Client: The target is a restriction endonuclease from Enterobacterales: RRHQRYRATAARVLGRLKTLPGDAHRLKYLRKINPYVFEELLLLALTQQGMTVIHNCCYSGDGGLDGQVVINGERWLIQAKRYGRTIRPAHIDAFGELLRREGCRGFFIHTGRTGPVSRARLTLWPDIELVSGQRLLKLLNGTLLTDELTRGERR

My starting design is a 66-residue minibinder: EKVFGFTREELRAWIKEGTKDIDDDDIEPTKVVYKFFKDNGIEDNEDTDELFEALLDVFFELFILQ

Modelled complex:
């Protein structure tokens, strides 16, 4: 019942993001939504873009994997964190270790601010693709991954 | 017009009162809505979906568009 409500709320959030007057309002909204809604929102957006998405079956929040997405035949792990403020560097390290163990790349996606400590930590973890701010909004509206594919192809 | 027996003004007043002592950065819309349901003895089911959405609309007006 709550999972169905979170998915319904996520769909409503995607619709409302389109009607907001600017990106500042969009990020403000994303920083306030329920963390489980945010996780559902990301997976819903990727699914609507035609990506193959494998949803983690629980909302434990224990630092486990939130999901996986397949892009051009390559599996990426996804960790999504709804923050109101600056993210925790420990979460970057934990995700980096997970990616090293699994032998794949991953998206660390968050609504907060990265901050200088976490930014420095990312240089130690080249397999992490950090997505926040404007890039988060592009991921949600379907233009981030399309833009990267376009950059990699002649057009 | 009323939703599940409440006007929009009543929903707004409830949300304002229930969030007045919470740091703006810590106010979450779903938590606010479920607190409204709990405080008013309302079960979250298909019969109350319209009320749930109305509360989210009021939250949006109060905390996102302001």
């Amino acid at each position: 019942r709550r999972h169905q409500r979170y998915r319904a709320t996520a769909a409503r959030v995607l619709g409302r993001l389109k009607t907001l007057p600017g990106d500042a309002h969009r990020l403000k909204y994303l920083r306030k939504i329920n963390p489980y809604v945010f996780e559902e929102l990301l997976l819903l957006a990727l699914t609507q873009q035609g990506m193959t998405v494998i949803h983690n079956c629980c909302y434990s929040g224990d630092g486990g994997l939130d999901g996986q997405v397949v892009i051009n035949g390559e599996r990426w792990l996804i960790q999504a964190k709804r923050y109101g403020r600056t993210i925790r560097p420990a979460h970057i390290d934990a995700f980096g270790e997970l990616l090293r163990r699994e032998g794949c790349r991953g998206f660390f996606i968050h609504t907060g601010r990265t901050g200088p400590v976490s930014r420095a930590r990312l240089t130690l973890w080249p397999d992490i693709e950090l997505v926040s701010g404007q890039r988060l909004l592009k991921l949600l509206n379907g233009t981030l991954l399309t833009d990267e594919l376009t950059r990699g192809e002649r057009r | 017009e009323k939703v599940f027996g409440f006007t929009r003004e009543e929903l707004r007043a409830w949300i304002k009162e229930g969030t007045k002592d919470i740091d703006d950065d810590d106010i979450e819309p779903t938590k606010v809505v479920y607190k409204f349901f709990k405080d008013n003895g309302i079960e979250d089911n298909e019969d109350t979906d319209e009320l749930f959405e109305a509360l989210l609309d009021v939250f949006f007006e109060l905390f996102i568009l302001q």

What does the site look like?

Consultant: It is largely helical and positively charged. Binder carboxylates pair with target R5, R12, R16, K32 and R85, while the binder's third helix lays F60 and I64 against target L20 and Y29. All structures and outcomes here are computed by structure prediction, not measured.

Client: Does E28M disrupt the binder's association with the target?

Consultant: No, predicted association is about the same, so the starting design stays. In this binder loop, glutamate grazes target K32, I33 and N34. Methionine rests against K32 and N34, but binder D26 loses its salt bridge to target R85, perhaps cancelling any gain.

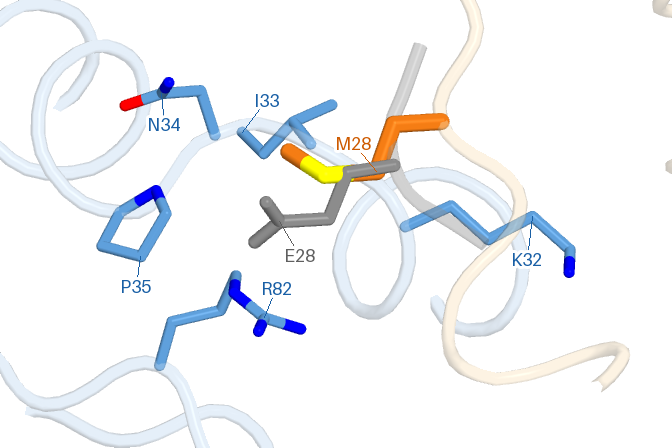
E28M, old side chain gray and new orange, with target K32, I33 and N34 in blue. These views use one predicted model apiece and draw its polar contacts as dashes; the text goes by what most predictions agree on, which may be fewer bonds.

Client: Which binds more tightly, the Y34D variant or the starting design?

Consultant: The starting design, by prediction. Y34, in the binder's second helix, lies against target R2, and with aspartate the binder has no reliable placement. Negative charge apparently cannot replace the ring's packing.

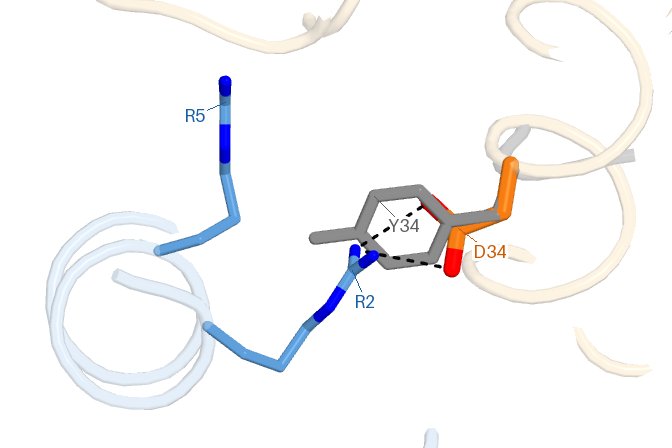
Y34D with target R2 and R5.

Client: Does the F52M variant hold on more tightly?

Consultant: Seemingly yes, as modelled, and it becomes the best design so far. In helix 3, phenylalanine leans on target R5, whereas methionine just brushes R12. Binder E53 gains a salt bridge and backbone hydrogen bond with target R16, and binder Y34 meets target R5. These shifts may outweigh the salt bridges lost to target R5 and R85.

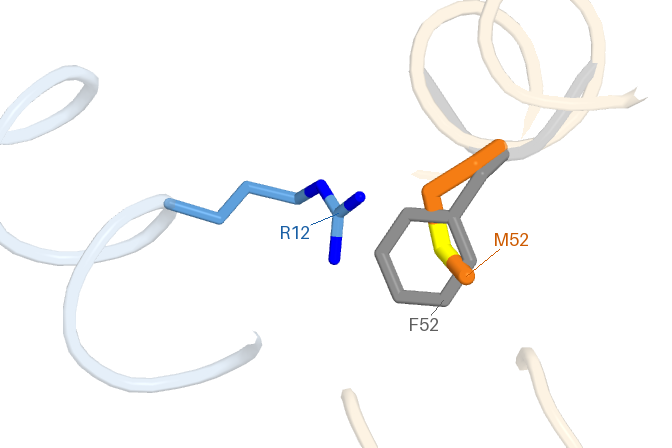
F52M near target R12, with the old binder laid onto the new pose.

Client: With M52 kept, do E53R, F59L and F63M together disrupt association?

Consultant: Yes, severely, in the prediction. Beforehand, these helix 3 residues pair with target R12 and R16, press on K32 and hydrogen-bond to K28, respectively. The new contacts are uncertain. Arginine facing arginines suggests repulsion, but no substitution is isolated.

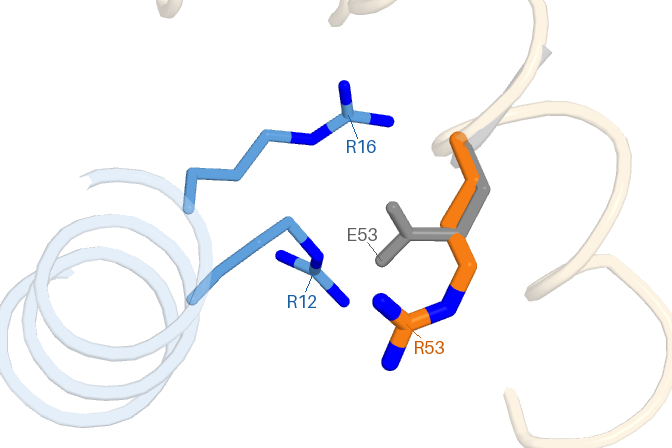
E53R with target R12 and R16, the variant laid onto the earlier pose.

Client: Compare D25E, E28A and M52Y with the best design so far. Which binds more tightly?

Consultant: The best design so far is predicted to. Its loop residue E28 sits against target N34, while D25 and M52 skim target K32 and R12. The variant cannot be placed confidently; lost loop packing or tyrosine's bulk could be responsible.

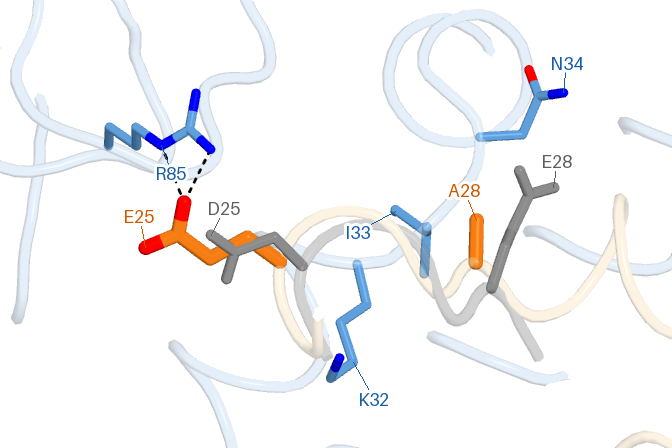
E28A and D25E with target K32, I33, N34 and R85.

Client: Does E46F give a tighter hold?

Consultant: Seemingly not; the computed grip loosens. This loop glutamate has no steady target partner, and the variant's position is unresolved, so contacts don't explain the loss.

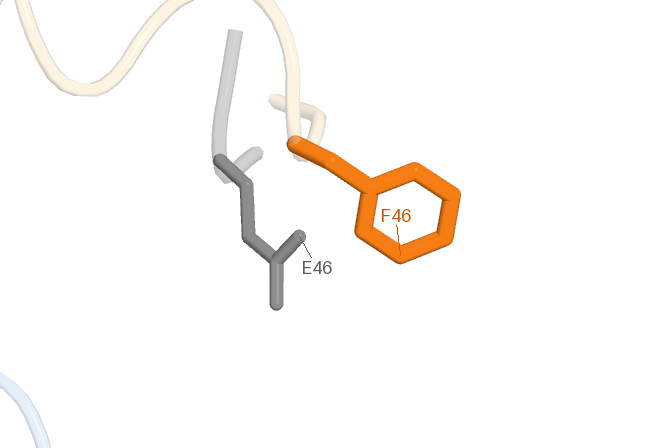
E46F, with no target residue close enough to draw.

Client: Do E28N and F59L disrupt association?

Consultant: Yes, predicted association falls sharply. Binder E28 and F59 lie against target N34 and K32, and no dependable arrangement emerges with their replacements. Smaller side chains may cover that patch poorly.

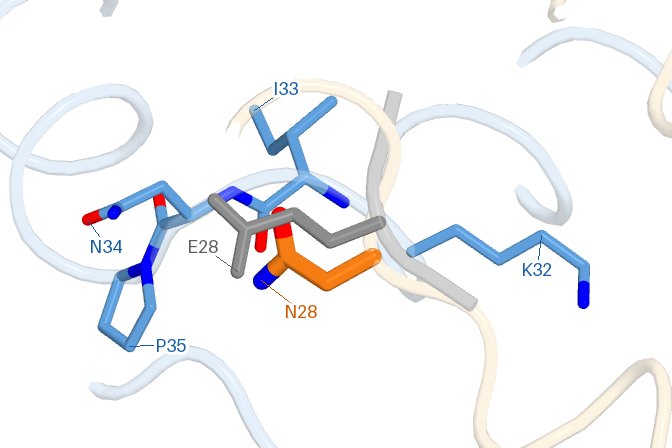
E28N with target K32, I33, N34 and P35.

Client: Which binds more tightly, E28N with F59D, or the best design so far?

Consultant: The best design so far, by a wide predicted margin. The same contacts are at stake, and the new geometry is unclear. Aspartate could pair with target K32, but the lysine's hydrocarbon stem may prefer a ring.

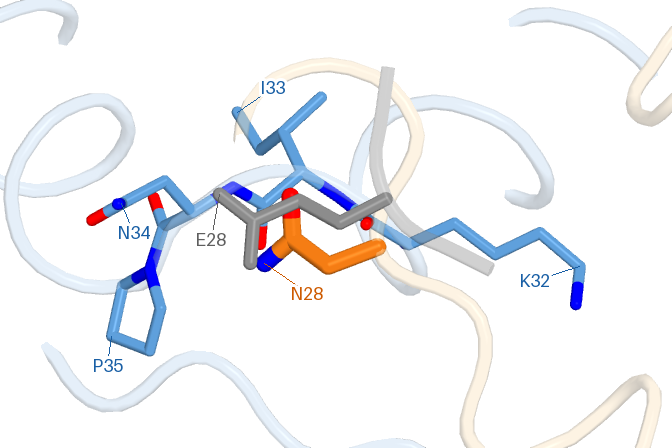
E28N beside target K32, I33, N34 and P35.

Client: Does E28N with N45D hold on more tightly?

Consultant: Seemingly not; its modelled grip is far looser. Binder loop residue N45 has no stable contact to lose, and the variant's contacts are unknown. Every E28N variant fares badly, which suggests disturbed packing at target N34, although E28N never appears alone.

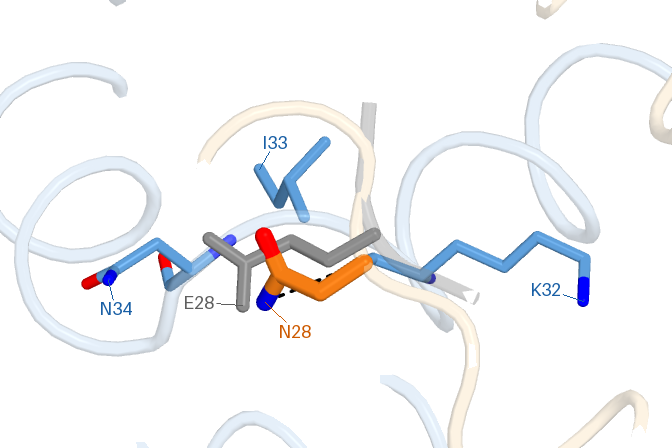
E28N with target K32, I33 and N34.

Client: Do P29A and E53A disrupt association?

Consultant: Yes, weaker association is expected. P29, in binder helix 2, nestles against target K32 and I33, while binder E53 pairs with target R12 and R16. Alanine cannot keep those salt bridges, but with paired substitutions and no trustworthy pose, the cause stays open.

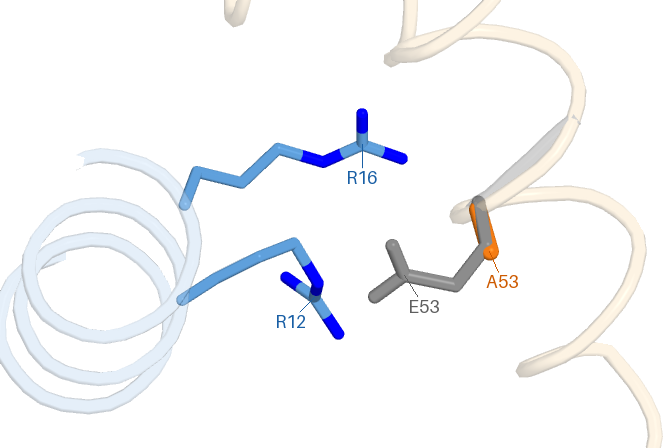
E53A with target R12 and R16, the variant laid onto the earlier pose.

Client: How do E28M, L56D and I64E together compare with the best design so far?

Consultant: The best design so far is predicted to bind far more tightly. In its third helix, L56 touches target R12, and I64 fits among target H25, K28, Y29 and K32. The variant finds no convincing fit, plausibly because burying carboxylates there is costly.

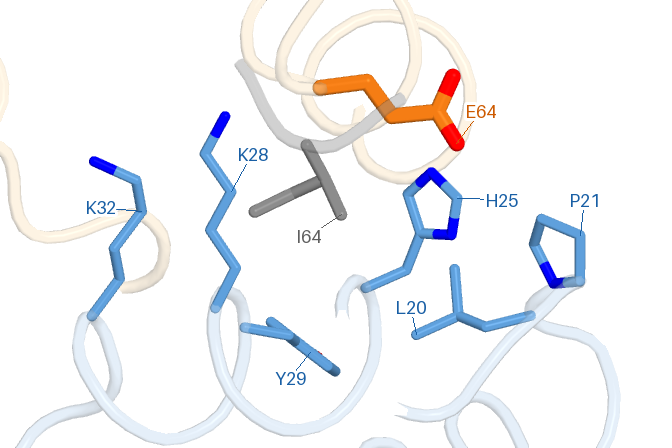
I64E with target H25, K28, Y29 and K32, the variant laid onto the earlier pose.

Client: Does T30D with L56I hold on more tightly?

Consultant: Seemingly not; the predicted grip slackens. T30, in helix 2, hardly reaches target T9, and L56 rests on target R12. The new contacts are unresolved, though both replacements can be awkward within helices.

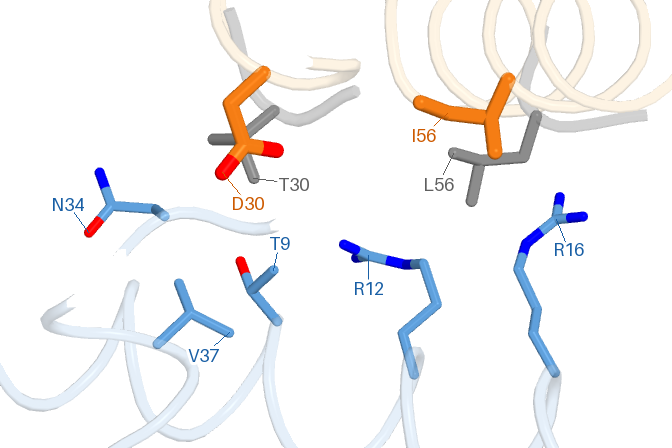
L56I and T30D with target T9, R12, R16 and N34.

Client: Do I27L, Y34E and M52F disrupt association?

Consultant: Yes, computed association weakens. Beforehand, binder Y34 leans on target R5, while loop residue I27 and M52 graze target K32 and R12. The variant's placement is uncertain, but it undoes a helpful substitution and again makes position 34 acidic; either may contribute.

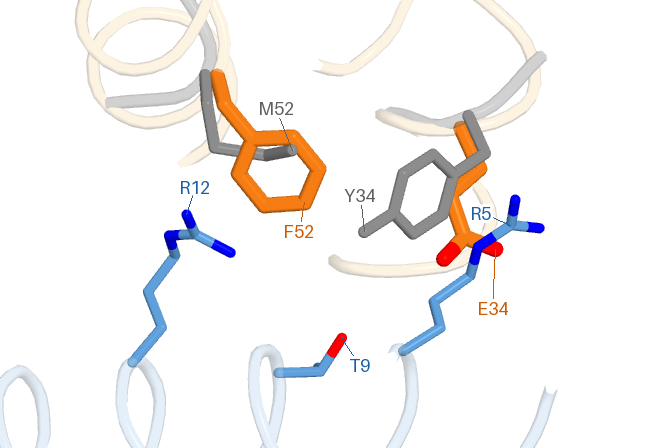
M52F and Y34E with target R5, T9 and R12, the variant laid onto the earlier pose.

Client: Which binds more tightly, the variant with P29A, N45D and F60V, or the best design so far?

Consultant: The variant, by a large predicted margin, so all three carry forward. A29 trades proline's packing for a backbone-to-backbone hydrogen bond with target K32; unlike proline, alanine has an amide hydrogen to donate. D45 brushes target R5, and V60, in helix 3, keeps target R16 and Y29 but leaves L20. Binder E28 gains a hydrogen bond and T30 gains packing at target N34, while binder E53 releases target R16. The backbone pairing may help, but P29A and N45D each appear in weaker variants too, so the credit belongs to the combination.

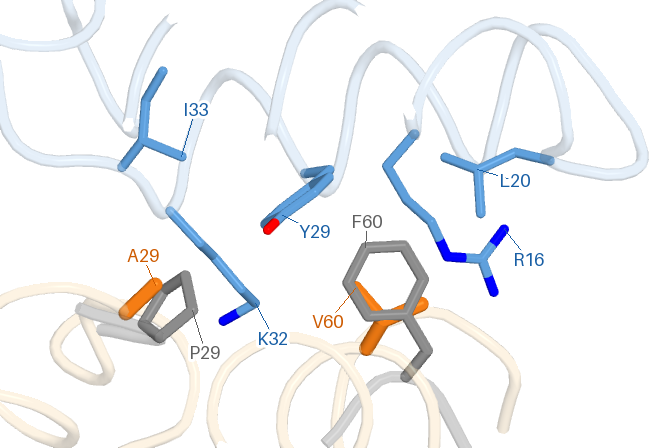
F60V and P29A with target R16, L20, Y29, K32 and I33.

Client: From there, do A29D, T30E and V60F tighten the hold?

Consultant: Seemingly not; the modelled grip loosens greatly. D29 keeps the backbone bond to target K32, D29 and E30 hydrogen-bond to target N34, and F60 regains target L20. However, binder E28 abandons target I33 and N34 for R82. Clustered negative charges may displace it, outweighing the added contacts.

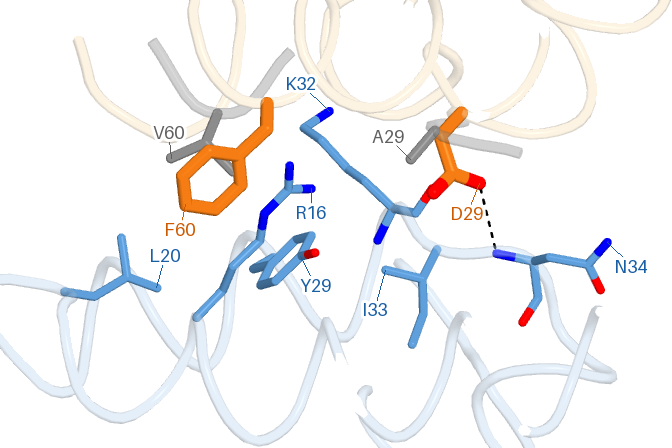
V60F and A29D with target L20, Y29, K32 and N34.

Client: Do Y34R and E53A disrupt association?

Consultant: No, predicted association is promoted, and both are kept. By now E53 only grazes target R12; alanine settles against it, and binder M52 gains packing with target A8 and T9. A smaller side chain may let the helices approach. Y34's faint contacts give way to an arginine near the like-charged target R2, which doesn't explain a gain, and neither substitution is isolated.

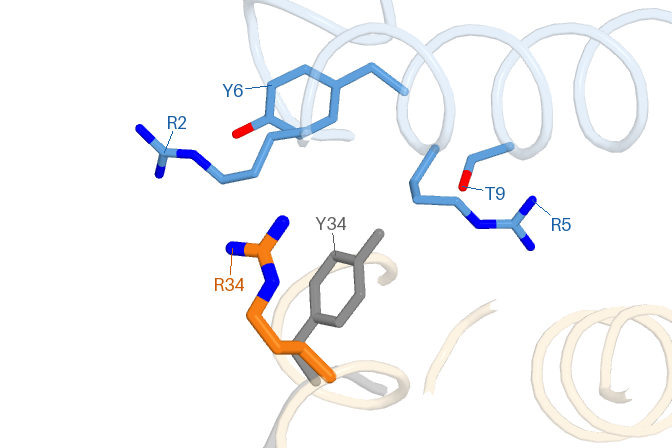
Y34R with target R2, R5, Y6 and T9.

Client: Compare I27E with the best design so far. Which binds more tightly?

Consultant: The best design so far is expected to, by a long way. Isoleucine skims target K32, whereas glutamate hydrogen-bonds to target T86 and the binder sits differently. The new polar contact may come at the established interface's expense.

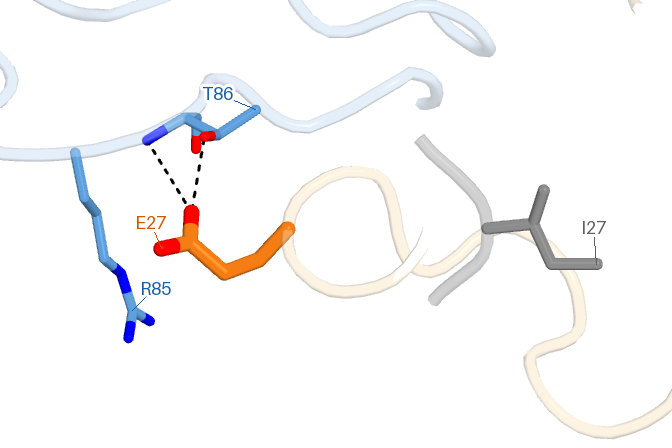
I27E with target R85 and T86, the old binder laid onto the new pose.

Client: Which design is best overall?

Consultant: The one carrying P29A, Y34R, N45D, F52M, E53A and F60V. It has a confidently modelled interface and is predicted to bind far better than the start: EKVFGFTREELRAWIKEGTKDIDDDDIEATKVVRKFFKDNGIEDDEDTDELMAALLDVFVELFILQ

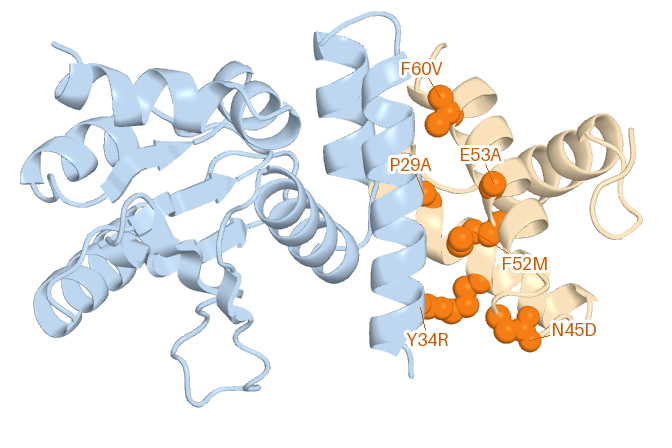
The final complex, target pale blue and binder pale orange, with side chains that differ from the start as orange spheres.

Client: So what does this target want from a binder?

Consultant: The predictions favor a nonpolar face on helix 3: flexible M52 against target A8 and T9, small A53 and aliphatic L56 against target R12, and aromatic F59 with V60 and I64 around target Y29. Acids flank it, with binder D24 pairing with target K32, D44 and D49 with target R5, and D57 with target R16. Along target K32 to N34, they favor binder E28, a small residue with a free backbone amide at 29, and neutral T30.

They disfavor adding acids merely because the target is basic. Acid at binder position 27 or 34 hurts on its own, and variants with acids at 29, 30, 56, 59 or 64 also lose. Those last cases, like E28N, F59L and E53R, come only from combined substitutions, so the case for avoiding each is less certain.